Side-chain changes in a minibinder against a Micrarchaeota CYTH domain protein

The starting design is a helical minibinder of 68 residues, modelled with its first two helices against a CYTH domain-containing protein from unclassified Candidatus Micrarchaeota.

Target: MREREERFLVAGFKAFESKILKRGYVARRLKSAVTDEYYSPAGEFWNPKKKSLRLRVYGKNAKIIFCERARGTADKTVLFEGKPGEARRLLKVLGLVKRFTVAKLETVVFTKGKTSFAVERVKGLGWTGEAELHGRGAGALKDLHALGVKTSREPLASLWLKRAAFTRRTGTEKSCRPRRP

Starting design: MEDITLSEAIKFAKKVAKRLGPESAIRIAKDFIKNVYKEFGGDPEKSKKLKEFLKELAELLKKLSDDK

The predicted pose of the binder on its target:
Amino acid sequence: MREREERFLVAGFKAFESKILKRGYVARRLKSAVTDEYYSPAGEFWNPKKKSLRLRVYGKNAKIIFCERARGTADKTVLFEGKPGEARRLLKVLGLVKRFTVAKLETVVFTKGKTSFAVERVKGLGWTGEAELHGRGAGALKDLHALGVKTSREPLASLWLKRAAFTRRTGTEKSCRPRRP
Amino acid sequence: MEDITLSEAIKFAKKVAKRLGPESAIRIAKDFIKNVYKEFGGDPEKSKKLKEFLKELAELLKKLSDDK
Repeated sequence: MREREERFLVAGFKAFESKILKRGYVARRLKSAVTDEYYSPAGEFWNPKKKSLRLRVYGKNAKIIFCERARGTADKTVLFEGKPGEARRLLKVLGLVKRFTVAKLETVVFTKGKTSFAVERVKGLGWTGEAELHGRGAGALKDLHALGVKTSREPLASLWLKRAAFTRRTGTEKSCRPRRP
Repeated sequence: MEDITLSEAIKFAKKVAKRLGPESAIRIAKDFIKNVYKEFGGDPEKSKKLKEFLKELAELLKKLSDDK
């Protein structure tokens, strides 16, 4: 499935929500939490801006999703659907190693007619939003830009990793520098 | 009964390998071969399926090298 998303950060959710509602949107809260665990072969770290393999866990269900990105579009393929334990065993047998986890604690969908976009509260990152450029999010993107919201095509995992790298200044590492050649 | 069968593991390995470049696909295949007997035990029938997987992987990798 090919997607083209614009992503943004939300500093103050209540203030943001108020502005969006005043522009005629209706908010709907989704109560399900979702976790995305990112995997790669041992000895390899994959840049989420290029490709990723993730285990998405939601309730008692799991999907293994491969994503390949080029020029701001993402091609997503579901490689497995089943139970989390089954999915983890498949990843283990291929020698795939968990690198990090992105937890989505809450989701709010804003809709105005055929226009919609979502914001999500991400553990360790805060509220982030996304609008699908080629579908219901095109009108939303115009509204967001009119409100001065700056957007980018950066994947959520990449934003999360940037925040995580910043916070590792005091962990078990001697320095705050990420692994780079 | 939540265990994955050998056939399901091979099917998944093929799907992942098809999405990767040659180097990553080979690495996954090597790790799969190392781990599969630990996870599923030794079995002559399972070895036949592994041989078929390796043959299909070799064909895939040849196509990727020719297309580079």

Binder helix 1 lies across target L79, F80, L90 and L94, while helix 2 meets target E44, V93 and L94. Binder D3, in the N-terminal loop, and E39, in helix 2, form salt bridges with target R89. All structures are computed, and every statement about binding is a prediction from a modelled interface, not a measurement. Each design changes the parent sequence, meaning the best binder so far.

(1) F12→V, K15→R, V16→Q and N35→I together are predicted to be severely damaging. The model cannot place this binder reliably. In the parent, F12 fills a hydrophobic patch that includes target I64, L79 and F80, V16 touches target L94, and N35 hydrogen-bonds to the target backbone. Smaller or polar replacements on helix 1, and the loss of that bond, could all contribute.

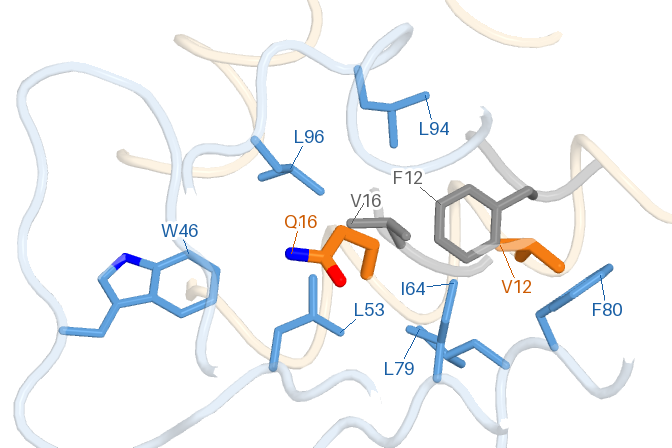
F12→V and V16→Q laid onto the parent pose near target I64, L79, F80 and L94, with old side chains gray, new ones orange and target residues blue. Only one of the repeated predictions is pictured each time, with dashes for its possible hydrogen bonds; the text counts only contacts that most of the models share.

(2) R19→K with I28→L is predicted to be tolerated. At the end of helix 1, lysine keeps target F66 but loses T77. In helix 2, leucine keeps target L94 but loses P41 and L96. These contacts appear dispensable here, and the parent stays.

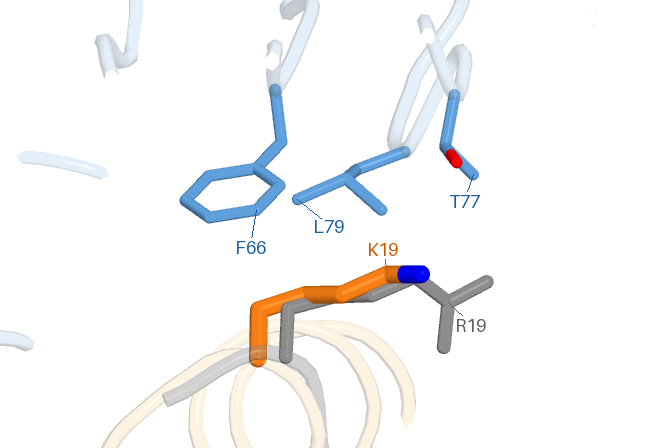
R19→K beside target F66, T77 and L79.

(3) With A13→F, R19→Q, L20→F and D31→Q, the modelled interaction is about as strong as before. F20, in the loop after helix 1, adds target P41, L53 and F66 to its W46 contact, while the other three keep their partners. Binder E39 loses a hydrogen bond to target R89, possibly offsetting the extra packing. Nothing is carried forward.

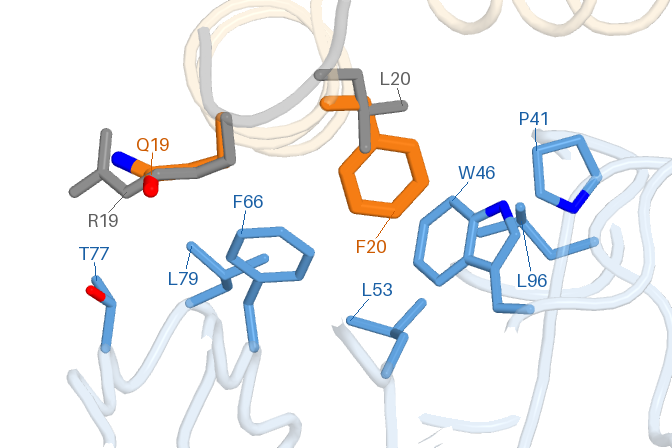
L20→F and R19→Q among target P41, W46, L53, F66 and T77.

(4) F12→N, R19→N, S24→G and F40→L are predicted to impair binding greatly. No dependable pose emerges. Asparagine at 12 would put a polar amide against hydrophobic target side chains, a plausible cause. However, glycine also removes the S24 hydrogen bond to target E44, and F40 previously rested on target R89 and V93.

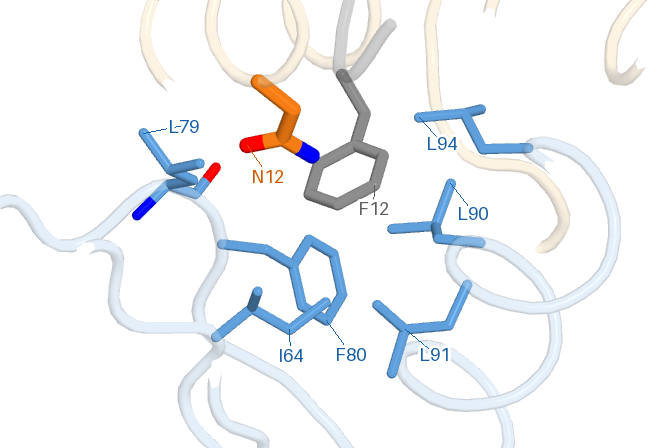
F12→N laid onto the parent pose near target I64, L79, F80, L90 and L94.

(5) A9→V with S47→R is predicted to be advantageous. In helix 1, A9 only grazes target L90, and the larger valine grazes V93 as well. Position 47, in helix 3, has no lasting target contact with either residue. These small differences do not clearly explain the gain. Both changes enter the parent sequence.

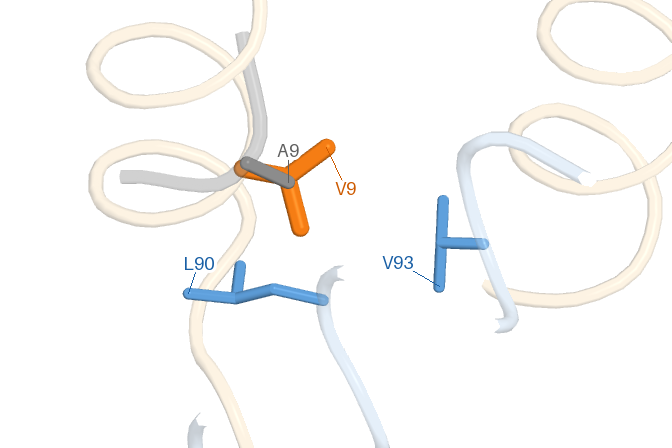
A9→V next to target L90 and V93.

(6) After M1→D, E8→Q, F12→L and I28→L, the modelled interaction gets stronger. E8 sat near the like charge of target E86, whereas neutral Q8 packs against target L90, which probably relieves repulsion. L12 gives up target I64 and F80 but keeps L79, L90 and L94. L28 adds target G95, and D1 lightly brushes target R89. Binder V9 now settles onto target L90 and V93. No single change can take the credit, and all four are kept.

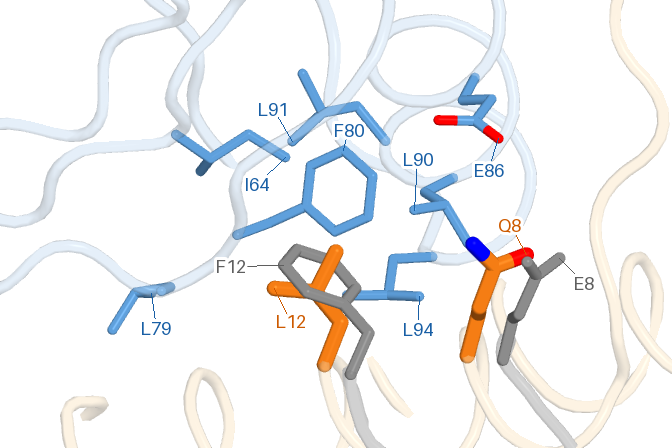
F12→L and E8→Q near target L79, F80, E86, L90 and L94.

(7) The combination E2→P, L12→F, L28→M and E39→P is predicted to be damaging. F12 touches more of the hydrophobic patch, but M28 retains only target L94. The prolines remove two links to target R89, the backbone hydrogen bond of E2 and the salt bridge of E39. Proline may also distort helix 2.

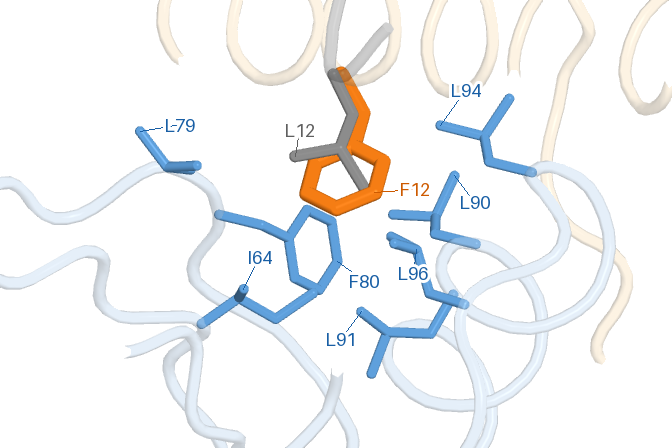
L12→F among target I64, L79, F80, L90, L91 and L94.

(8) L20→F with N35→D makes the modelled interaction much weaker. F20 adds target F66, but D35 loses the hydrogen bonds from helix 2 to the backbone of target K92 and V93. Binder A13 and V16 also leave target L94. Since F20 was tolerated in design 3, on an earlier parent, D35 is the likelier cause: its carboxylate cannot donate hydrogen bonds to backbone carbonyls.

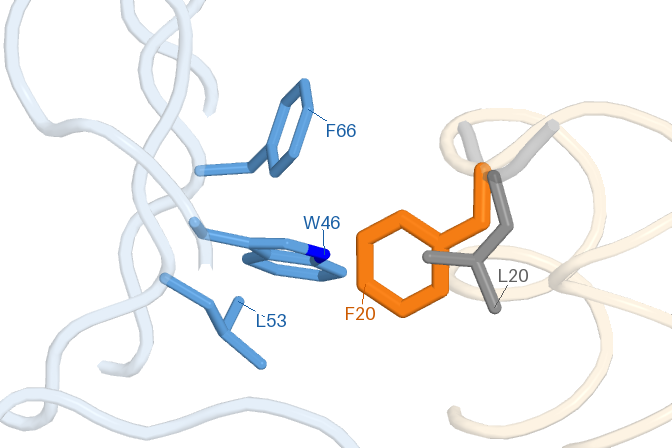
L20→F beside target W46, L53 and F66.

(9) A13→Y and R19→A leave predicted binding essentially unchanged. Tyrosine touches target L94 as alanine did, and A19 keeps target F66 while losing T77. Both helix 1 positions seem permissive of size. The parent is retained.

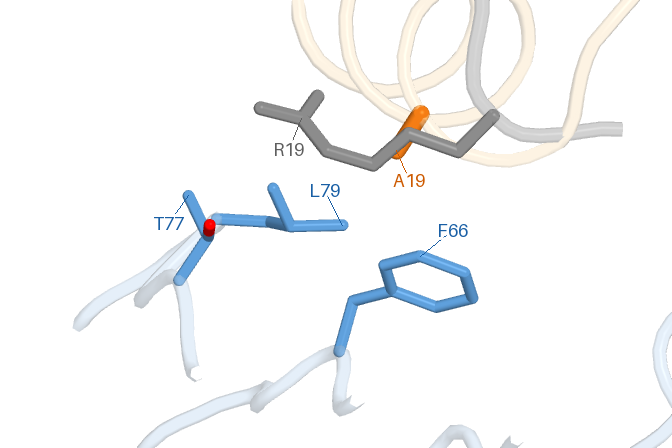
R19→A near target F66, T77 and L79.

(10) A13→I, L28→M, F32→R and N35→Q are predicted to impair binding. The binder adopts a different pose, in which none of the four holds a steady target contact. All previously touched target V93 or L94. A charged arginine at 32, in helix 2, probably suits that greasy surface poorly, though its effect is not isolated.

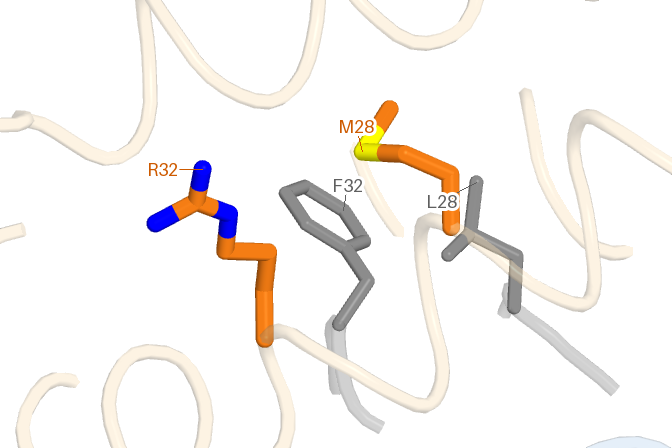
L28→M and F32→R with the old binder laid onto the new pose, where no target residue is near enough to draw.

(11) For I4→L with F32→H, the predicted damage is large. The binder's position becomes uncertain. In the parent, I4 holds the N-terminal loop against target E86, R89 and L90, and F32 covers target V93 and L94. The more polar histidine may cover these poorly, but the altered branching at 4 could matter too.

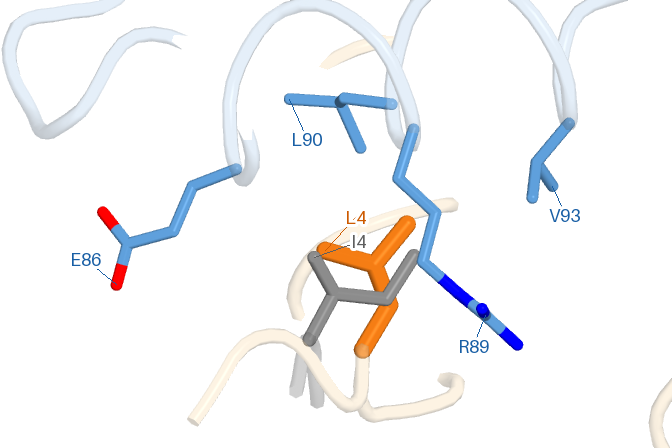
I4→L near target E86, R89, L90 and V93.

(12) The modelled interaction gets far weaker with E2→D, I4→M, D31→H and F32→L. D2 and M4 lose the loop's contacts around target E86 and R89. H31 gains firmer contact with target A42 and G95, but L32 loses target V93, and binder A13 and V16 slip off target L94. Hydrophobic replacements at 4 and 32 evidently do not preserve the fit in this combination.

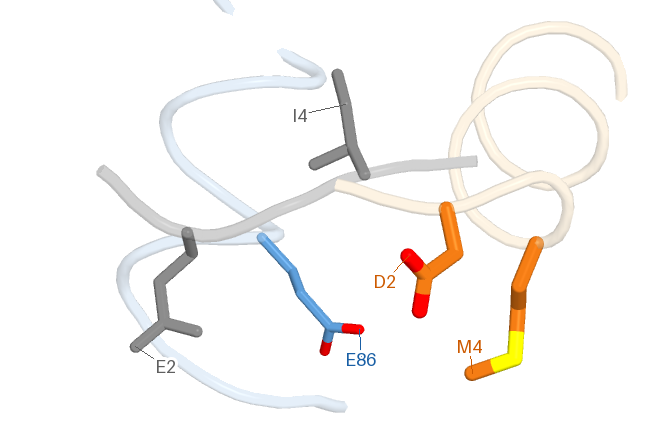
E2→D and I4→M near target E86, with the old binder laid onto the new pose.

(13) R27→Q with E39→L is predicted to be damaging. Each removes a salt bridge from helix 2, to target E44 and R89 respectively. L39 packs against target V93 instead, while binder V36 loses that contact. The lost charge pairing is the likely cost.

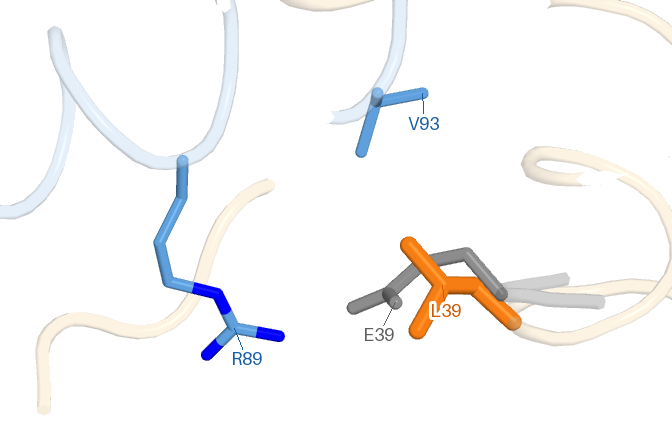
E39→L beside target R89 and V93.

(14) With D3→P and R47→S, the modelled interaction weakens. Proline only skims target E86 and R89, where aspartate formed a salt bridge with R89. That loss is the visible explanation, but reverting position 47 also undoes part of design 5 and may act indirectly.

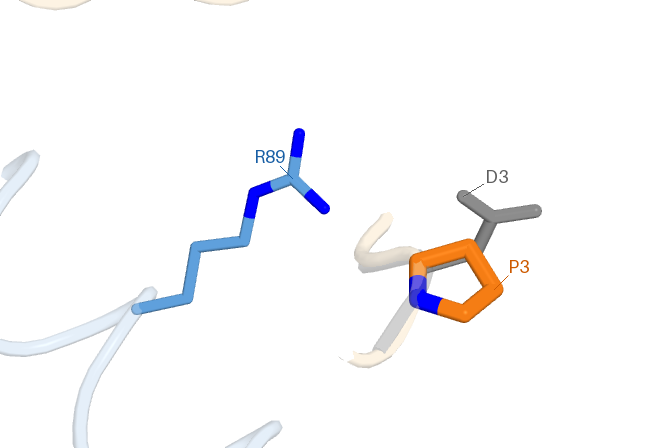
D3→P next to target R89.

(15) R19→K and E59→A are predicted to be tolerated. Lysine again keeps target F66 and loses T77, while position 59, in helix 3, has no steady target contact before or after. The parent sequence stands.

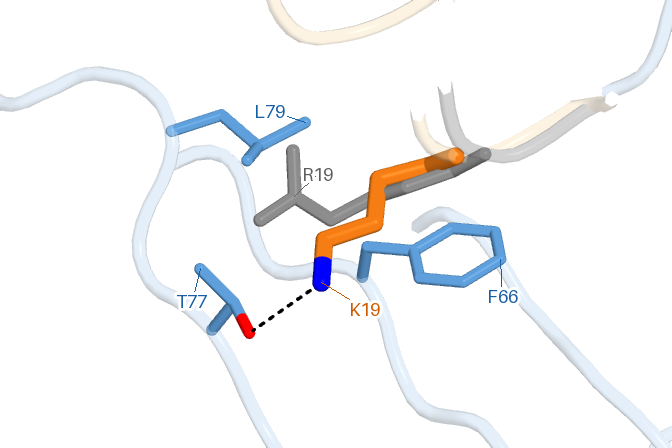
R19→K alongside target F66, T77 and L79.

Design 6 is the best overall, with a confidently modelled interface and stronger predicted binding than the start. It carries M1→D, E8→Q, A9→V, F12→L, I28→L and S47→R.

Final design: DEDITLSQVIKLAKKVAKRLGPESAIRLAKDFIKNVYKEFGGDPEKRKKLKEFLKELAELLKKLSDDK

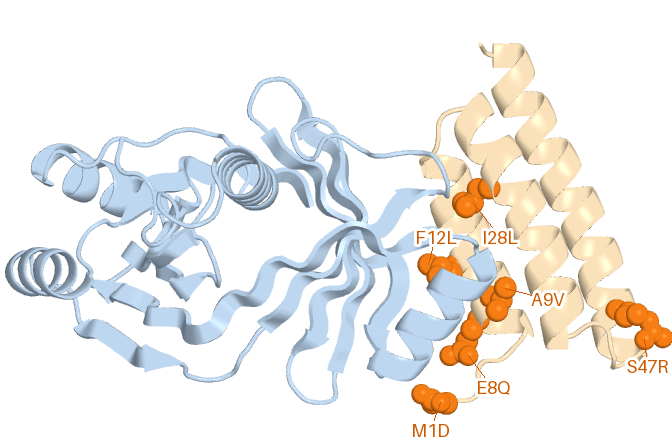
The final complex, with the target pale blue, the binder pale orange and side chains that differ from the start as orange spheres.

The predictions favor a binder that covers target L79, L90, V93 and L94 with hydrophobic side chains: valine at 9 and 16, leucine or phenylalanine at 12, leucine or isoleucine at 28 and phenylalanine at 32, with isoleucine at 4 anchoring the loop. Around this patch, they favor E2, D3 and E39 engaging target R89, R27 pairing with target E44, N35 hydrogen-bonding to the target backbone, and a neutral residue at 8 near target E86. Binder positions 13 and 19 accept varied side chains, and extra packing at 20 brings no evident gain. Because the changes came in groups, these individual preferences are inferences. The models argue against small or polar residues at 12, replacing I4 or F32, an acid at 35, and trading the salt bridges for proline or other neutral residues.